# Design review: an antibody Fv against a bacterial nucleotidyltransferase family protein

Target sequence: MRYCNALVEGFRVENQTVLSKAFIKQTLLDNRQTLRKYGVKRIGLFGSYVRGTATVASDIDFLVELERLTFRDYMGLALFLEDLFQKDVDLVTPTSIKPGFKPYIEKEIEYVTEL

Starting Fv: VH: DVQLQESGPSLVKPSQTLSLTCSVTGDDMTDDYESWIRKFPGNRLEYMGYVYLKRRTYYNPSLKSRISITRDTSKNQYYLDLNSVTTEDTATYYCANAIGQYWGQGTLVTVSA VL: DIVLTQSPATLSVTPGNSVSLSCRASQSIYNILHWYQQKSHESPRLLIKFSNQTASGIPSRFSGSGSGTDFTLSINSVETEDFGMYFCQQFLRKPLTFGGGTKLEIK

Modelled complex:
Amino acid sequence: MRYCNALVEGFRVENQTVLSKAFIKQTLLDNRQTLRKYGVKRIGLFGSYVRGTATVASDIDFLVELERLTFRDYMGLALFLEDLFQKDVDLVTPTSIKPGFKPYIEKEIEYVTEL
Amino acid sequence: DVQLQESGPSLVKPSQTLSLTCSVTGDDMTDDYESWIRKFPGNRLEYMGYVYLKRRTYYNPSLKSRISITRDTSKNQYYLDLNSVTTEDTATYYCANAIGQYWGQGTLVTVSA
Amino acid sequence: DIVLTQSPATLSVTPGNSVSLSCRASQSIYNILHWYQQKSHESPRLLIKFSNQTASGIPSRFSGSGSGTDFTLSINSVETEDFGMYFCQQFLRKPLTFGGGTKLEIK
Repeated sequence: MRYCNALVEGFRVENQTVLSKAFIKQTLLDNRQTLRKYGVKRIGLFGSYVRGTATVASDIDFLVELERLTFRDYMGLALFLEDLFQKDVDLVTPTSIKPGFKPYIEKEIEYVTEL
Repeated sequence: DVQLQESGPSLVKPSQTLSLTCSVTGDDMTDDYESWIRKFPGNRLEYMGYVYLKRRTYYNPSLKSRISITRDTSKNQYYLDLNSVTTEDTATYYCANAIGQYWGQGTLVTVSA
Repeated sequence: DIVLTQSPATLSVTPGNSVSLSCRASQSIYNILHWYQQKSHESPRLLIKFSNQTASGIPSRFSGSGSGTDFTLSINSVETEDFGMYFCQQFLRKPLTFGGGTKLEIK
């Protein structure tokens, strides 16, 4: 089990680098048991980190399908991902996407396989 | 079911520290958010902050370093400390669990000389 | 900070009529928004979760809609017990913020 805050105690360094898409996806996979605890059925990366336009200030955009959309699971997952990557995240659910944007997100979304 | 109850002073003088207690009965709160919200005269609500998983805290930047939210899981209580209060801190203070699913009844705190 | 602007500030309605309350966000918050009711001398009561999910125990005359920046709370056939304050709240971004509220009052 990989819980950054539970297993690695120490000072957190300020995030000064742009995380790679590959690193983000592998890190999600490495933490699949925790994702399942929050009820994650499927999770994907989209936005600037997929398009290659992310900066150190960019939020990480995740699309997540949850077994149940509850505040506890949503916020718990969002905070877990923020701790894991030391960056702000936008945690989006499929039902929150305006119909006009859905085709664009679906075109660029990169899901983590093997969850 | 979960029940929350605020307790503490109803009158505090400027420059003092406002200290409130939220007592929780029913379920264990160790895995949930414990938060404080206040309502000013004129019906404006402000989310003051929370503590999550014993250690992770969030404080509204408008309160800067004046606020502390802590908990004692052995007593099923959590606490608000707001330092250096002014009359602008006069409000009804609520504790809440699971961000709005369960609220205390609220306690009016007046800051007056 | 994400600003939630509720309109109108006051809405007068005759019981039996239907109303819609607006909440507009300064930037997209997707569906990460709750609606609360607060009657005089009571604590806030959760009505709608995630913009459109009715909370447990809430009458079916209440419904929520919207995503992105524009959100609506609808009350079909307002009852006398519905008068009071209504607030929206976002929880996508820190600081977590509330709207300024809409007072629903008898016409």

The site on this nucleotidyltransferase family protein centres on a helical, largely hydrophobic surface formed by F71, Y74, M75 and L79. Around it lie R72, the acids D59, E82, D83 and D90, and a stretch bearing V92, T93 and S96.

All structures and binding outcomes here are computed predictions, not measurements. Binder residues are marked VH or VL, unmarked residues are the target's, and numbering runs sequentially along each chain.

## Mutant 1: VL F to Y at position 50

VL F50, in CDR-L2, rests against target L69, T70, F71 and Y74. Tyrosine, placed in the starting design, shifts predicted binding very unfavorably. No reliable pose emerges, but the added hydroxyl may be hard to accommodate in a snug, mostly nonpolar contact.

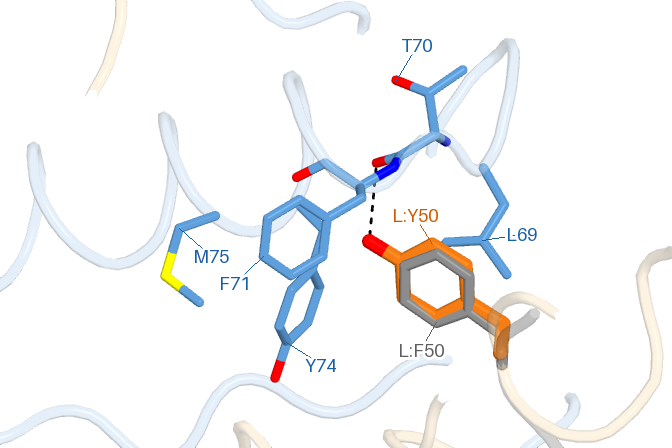
VL F to Y at position 50, with the old side chain gray, the new one orange, and target L69, T70, F71 and Y74 blue. The close-ups each come from a single predicted structure, whose polar contacts are dashed; the discussion ignores those that don't recur across predictions.

## Mutant 2: VL Y to N at position 30

VL Y30, in CDR-L1, lies against target V92. The asparagine mutant's predicted binding is weaker than that of the starting design. Its placement is uncertain; a short, polar amide probably cannot cover the valine as a ring does.

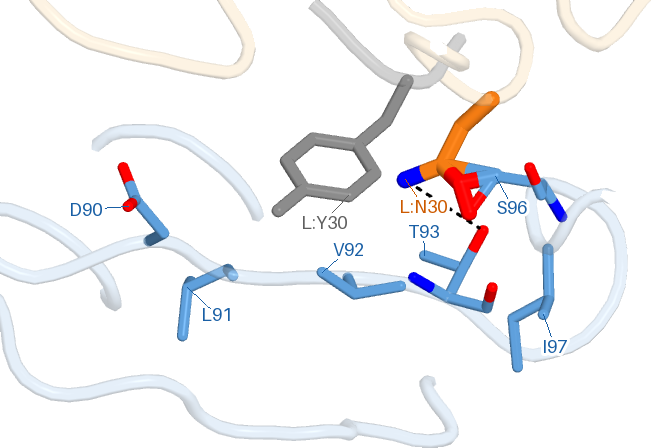
VL Y to N at position 30, near target D90, V92 and S96.

## Mutant 3: VL N to Y at position 31

VL N31 hydrogen-bonds to target T93 and touches S96. The binder bearing tyrosine is predicted to stick about as well as the starting design, which is retained. The ring meets S96, I97 and K98 and hydrogen-bonds to the K98 backbone. The pose shifts, bringing VL L92 onto D90 and taking VL F50 off F71, so gains and losses may cancel.

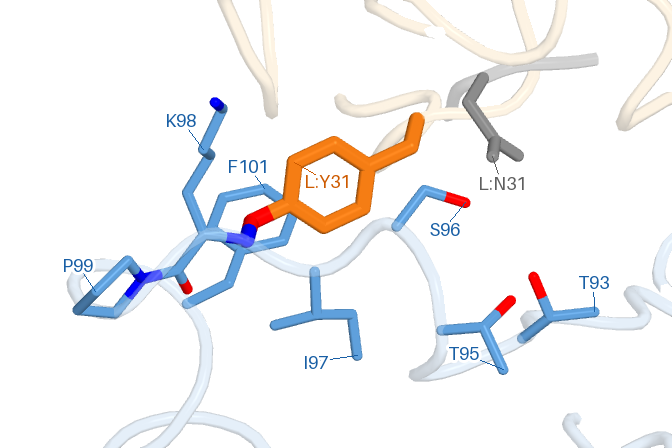
VL N to Y at position 31, near target T93, S96, I97 and K98.

## Mutant 4: VH Y to K at position 33, VL F to H at 50, VL R to K at 93

VH Y33 contacts target M75 and L79, VL F50 covers the patch around F71, and VL R93 forms salt bridges with D59 and D90. Together the edits shift modelled binding sharply for the worse, leaving no dependable pose. Putting charge and polarity against hydrophobic surface is a plausible cause, though no single edit can be blamed.

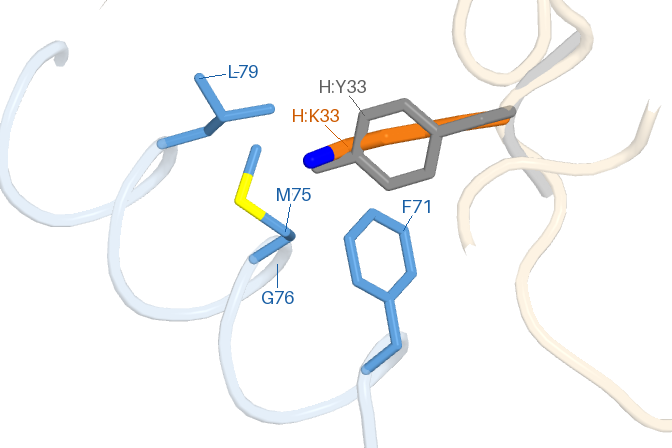
VH Y to K at position 33, overlaid on the earlier pose with target F71, M75 and L79.

## Mutant 5: VH D to T at position 32, VH R to K at 56, VL F to L at 50

VH D32 pairs with target R72, VH R56 with E82 and D83, and VL F50 lies against F71 and its neighbours. This mutant's computed binding is weaker than that of the starting design. The complex cannot be placed with confidence, so altered charge pairing and the missing ring both remain possible explanations.

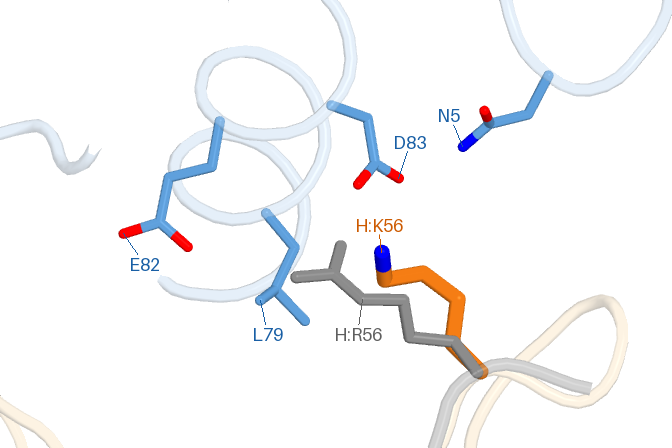
VH R to K at position 56, overlaid on the earlier pose with target L79, E82 and D83.

## Mutant 6: VH Y to W at position 50, VL L to Y at 92

VH Y50 only grazes target M75 and L79, as VL L92 does Y74 and D90. With both larger residues, the binder is expected to stick about as well as the starting design, so neither is kept. VH W50 settles on M75, VL Y92 hydrogen-bonds to D90, and VH A98 reaches F71. These gains may be offset as VH Y33 and VH R56 lose their hydrogen bonds to the target backbone and the latter releases E82.

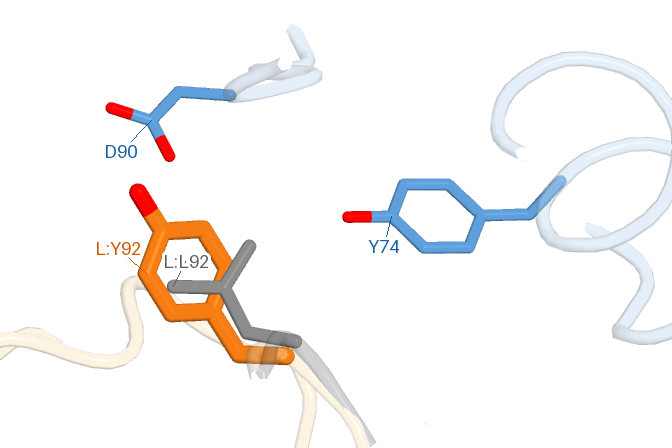
VL L to Y at position 92, near target Y74 and D90.

## Mutant 7: VH Y to F at position 33

VH Y33, in CDR-H1, lies on target M75 and L79 and hydrogen-bonds to the M75 backbone. Phenylalanine shifts predicted binding favorably, making this the best design so far. The ring keeps M75 and L79 and adds F71, although the hydrogen bond goes, as does the VH R56 salt bridge to E82. A wholly nonpolar ring seems to suit this hydrophobic surface better.

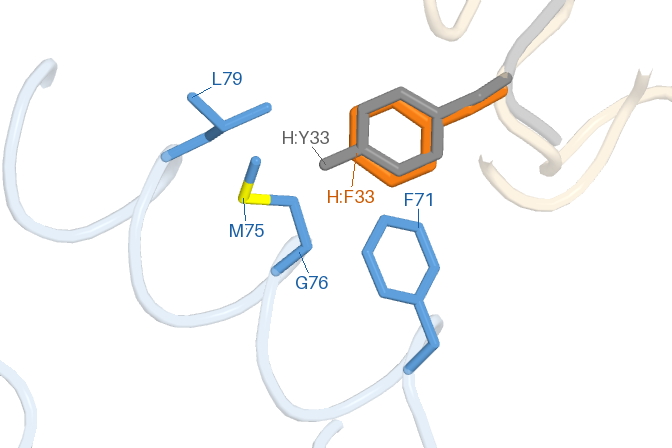
VH Y to F at position 33, near target F71, M75 and L79.

## Mutant 8: VL Y to W at position 30, VL F to L at 91, VL R to L at 93

VL Y30 touches target V92, VL F91 meets F71 and Y74, and VL R93 pairs with D59 and D90. This mutant's predicted binding is far weaker than that of the best design so far. No trustworthy pose results. Removing the acids' charged partner could be costly, as could the bulkier tryptophan, but the effects are not separated.

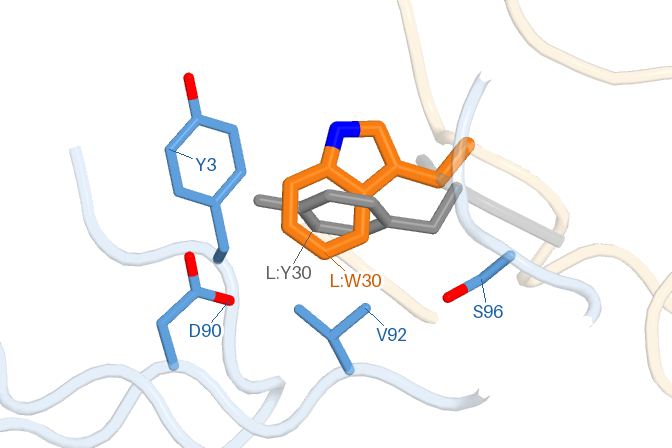
VL Y to W at position 30, near target D90, V92 and S96.

## Mutant 9: VL F to Y at position 91

VL F91, in CDR-L3, sits against the rings of target F71 and Y74. The binder bearing tyrosine is modelled to stick worse than the best design so far. The new ring trades Y74 for M75. Elsewhere VH A98 gains F71, while VH D32 loses its R72 salt bridge and VH Y52 leaves G76. Accommodating a hydroxyl may disturb the hydrophobic centre.

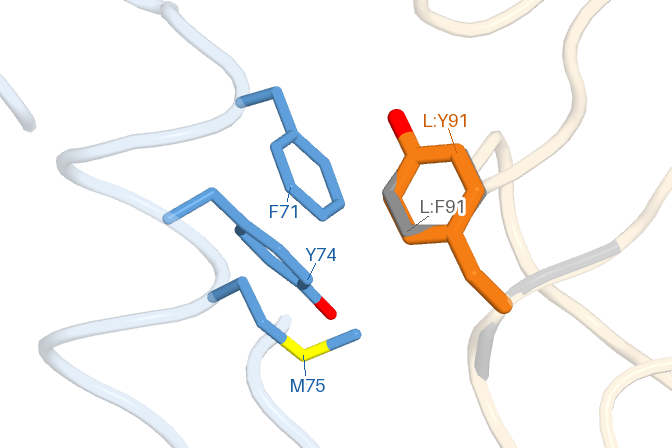
VL F to Y at position 91, near target F71, Y74 and M75.

## Mutant 10: VH D to N at position 32, VL F to R at 50

VH D32 forms a salt bridge with target R72, and VL F50 covers L69, T70, F71 and Y74. Placed in the best design so far, the edits shift computed binding very unfavorably. The pose is unresolved. Arginine on a largely nonpolar patch is a likely liability, though neutralising the aspartate may contribute.

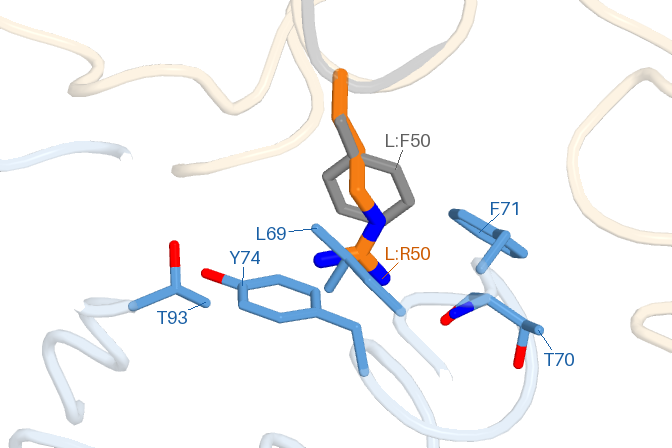
VL F to R at position 50, overlaid on the earlier pose with target L69, T70, F71 and Y74.

## Mutant 11: VH I to G at position 99

VH I99, in CDR-H3, presses on target F71. The glycine mutant's predicted binding is far stronger than that of the best design so far, and the edit is carried forward. Glycine hardly reaches F71, but VH A98 now meets it and VL F91 gains M75, while the VH D32 salt bridge to R72 is lost. Removing the branched side chain may let the loop fit more comfortably around F71.

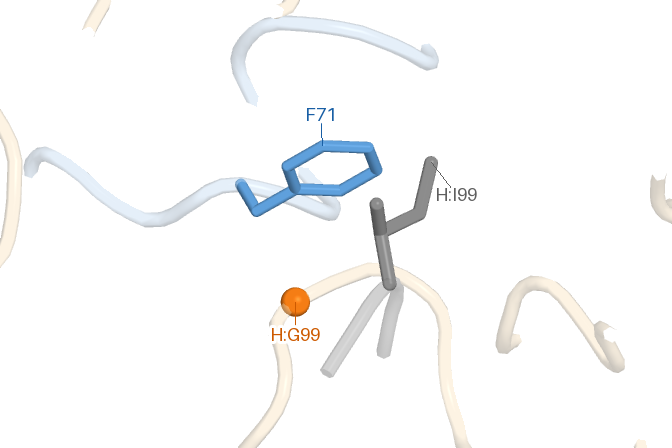
VH I to G at position 99, near target F71, with the earlier binder overlaid on the mutant's pose.

## Mutant 12: VH G to T at position 99

VH G99 makes only glancing contact with target F71. With threonine, the binder is expected to stick worse than the best design so far. Direct packing on F71 returns, as with isoleucine, suggesting that room or backbone freedom matters more here than the contact.

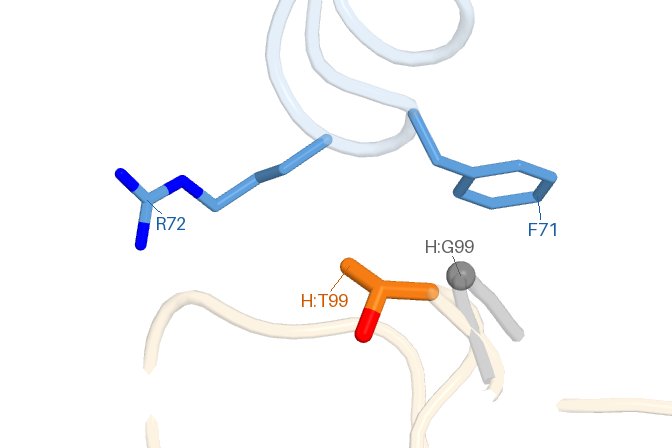
VH G to T at position 99, near target F71 and R72.

## Mutant 13: VL I to K at position 32, VL F to L at 50

Both old residues touch target Y74, and VL F50 also covers L69, T70 and F71. The edits shift predicted binding far below that of the best design so far. VL K32 still meets Y74, but VL L50 keeps only L69, and VH Y52 leaves L79. The reduced coverage is a plausible cause, although the new charge may also hurt.

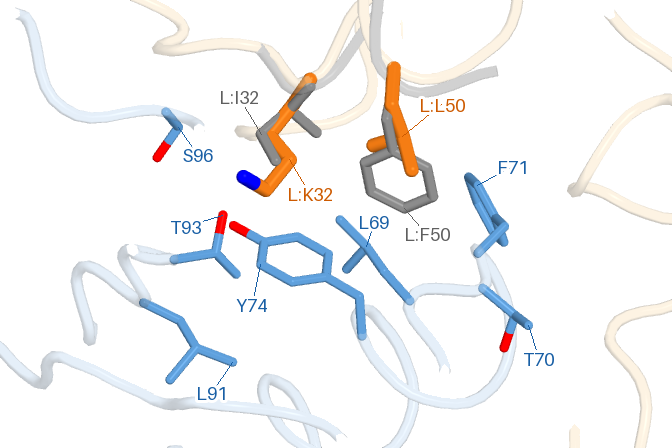
VL I to K at position 32 and F to L at 50, near target L69, T70, F71 and Y74.

## Mutant 14: VL F to L at position 91

VL F91 now contacts target F71, Y74 and M75. The leucine mutant's modelled binding is on par with that of the best design so far, and phenylalanine stays. Leucine retains only F71, while VH D31 gains a salt bridge to R72. A nonpolar contact with F71 may suffice, or the new bridge may compensate.

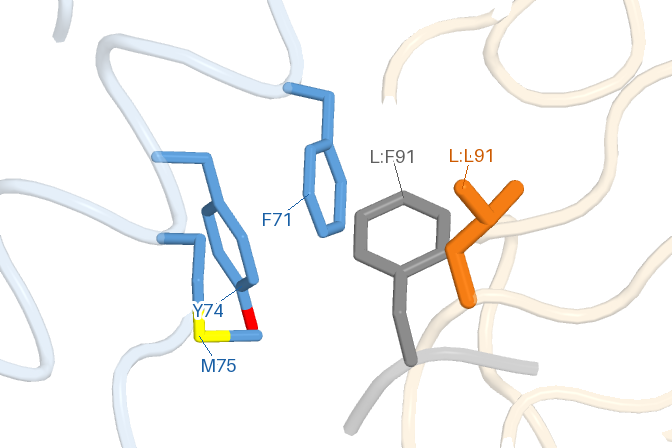
VL F to L at position 91, near target F71, Y74 and M75.

## Mutant 15: VH R to Q at position 56

VH R56, in CDR-H2, lies along target L79 and pairs with D83. The binder bearing glutamine is predicted to stick about as well as the best design so far, and the edit is not adopted. Glutamine loses the salt bridge and merely brushes L79. The bridge may add little because water competes for both charges.

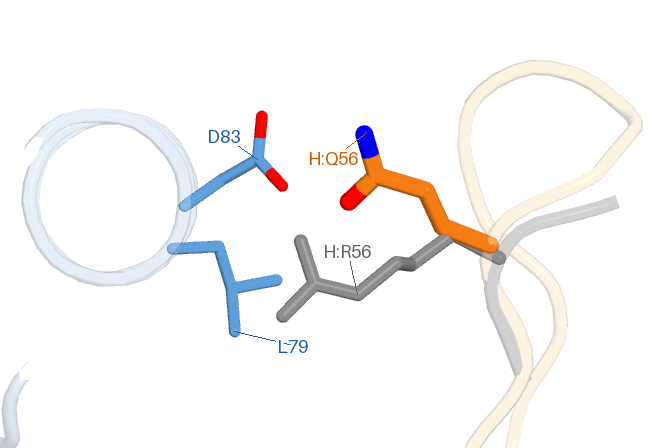
VH R to Q at position 56, near target L79 and D83.

## Mutant 16: VL I to A at position 32, VL L to H at 96

VL I32 rests on target Y74, while VL L96 has no consistent target contact. Placed in the best design so far, the edits shift computed binding favorably, and both are kept. VL A32 only skims Y74, VL H96 only skims M75, and VH F33 loses contact with G76. These contacts do not explain the gain, and neither edit can be credited alone.

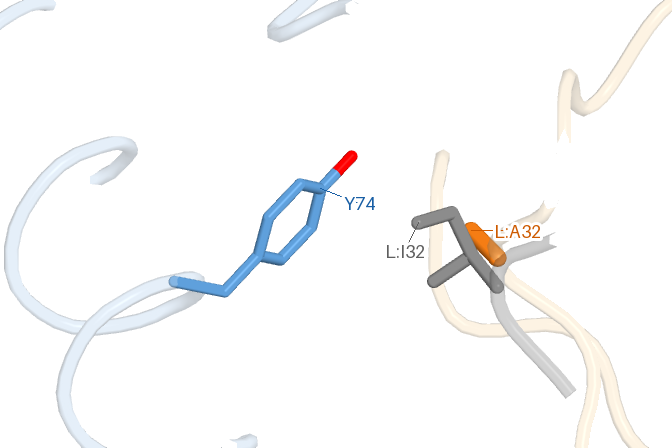
VL I to A at position 32, near target Y74.

## Mutant 17: VL K to S at position 94

VL K94, initially paired with target E82, at this point just grazes L79. The serine mutant's predicted binding roughly matches that of the best design so far, so lysine remains. Serine makes no lasting contact, and VH Y50 moves against L79. The lysine apparently contributes little in this setting.

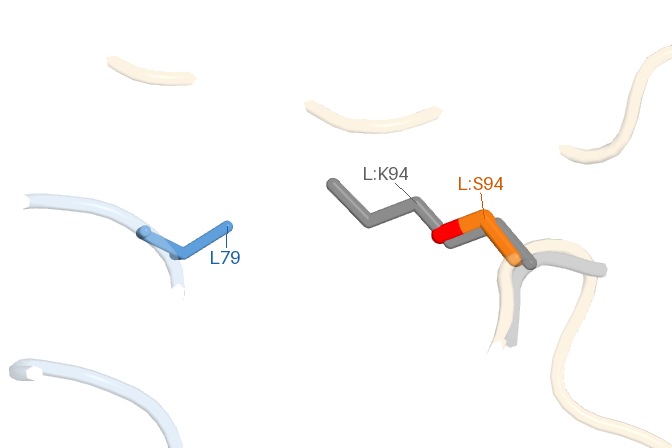
VL K to S at position 94, near target L79.

## Mutant 18: VH D to G at position 31, VH Y to N at 58, VH A to G at 98

VH D31 touches target R72, VH A98 touches F71, and VH Y58 has no stable target contact. The binder bearing all three edits is modelled to stick better than the best design so far, and replaces it. The VH G31 backbone hydrogen-bonds to R72, while VH N58 and VH G98 make no persistent contact. VH Y50 gains L79 and VL K94 regains its E82 salt bridge. Smaller residues may let the loops settle better, but their individual roles are unknown.

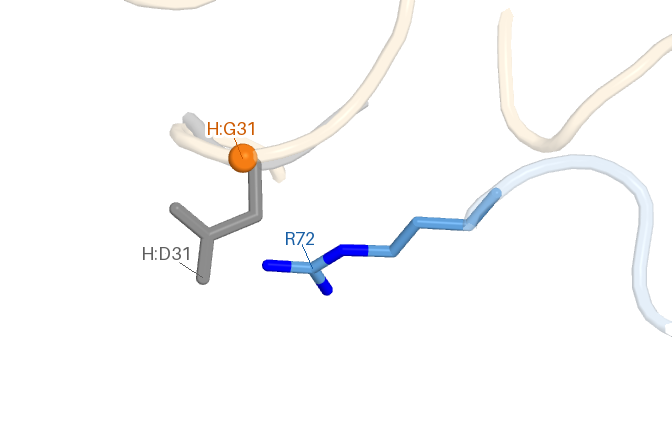
VH D to G at position 31, near target R72.

## The resulting design

Mutant 18 is the best overall, with predicted binding far stronger than at the start and a confidently modelled interface. It carries VH G31, F33, N58, G98 and G99, together with VL A32 and H96.

Final Fv: VH: DVQLQESGPSLVKPSQTLSLTCSVTGDDMTGDFESWIRKFPGNRLEYMGYVYLKRRTNYNPSLKSRISITRDTSKNQYYLDLNSVTTEDTATYYCANGGGQYWGQGTLVTVSA VL: DIVLTQSPATLSVTPGNSVSLSCRASQSIYNALHWYQQKSHESPRLLIKFSNQTASGIPSRFSGSGSGTDFTLSINSVETEDFGMYFCQQFLRKPHTFGGGTKLEIK

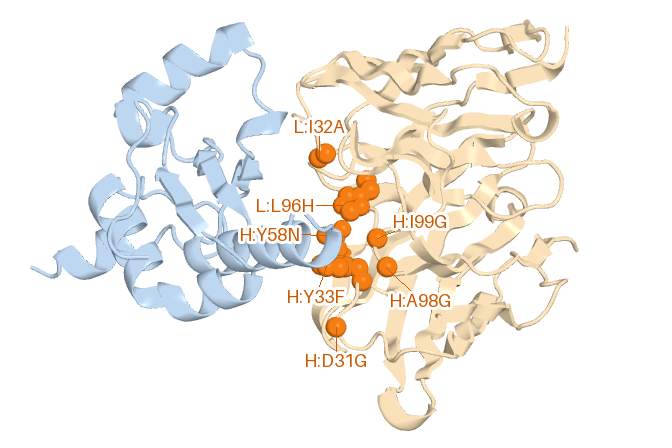
The whole final complex, with the target pale blue, the binder pale orange, and side chains that differ from the start as orange spheres.

## What this target wants from a binder

The predictions favor nonpolar cover over target F71, Y74, M75 and L79. Phenylalanine outperforms tyrosine at VH 33, VL 50 and VL 91, so hydroxyls are best avoided there. VL 91 tolerates leucine as a single edit, whereas every mutant replacing VL F50 fares worse, although only tyrosine is tested alone. VH Y50 and VH Y52 complete the cover on L79.

Beside these rings, the predictions favor room: glycine at VH 99 is preferred to branched isoleucine or threonine. Small residues at VH 31, VH 98 and VL 32 fit that pattern, but their support comes only from combined edits.

Around this centre, the modelled designs favor tyrosine over asparagine at VL 30, against V92. Keeping VL R93 opposite D59 and D90 looks prudent, though it is never edited alone. VL 31, VH 56 and VL 94 each accept a substitution with little predicted change. Avoid putting charge against the hydrophobic patch, and do not expect extra bulk to help merely because it adds contacts.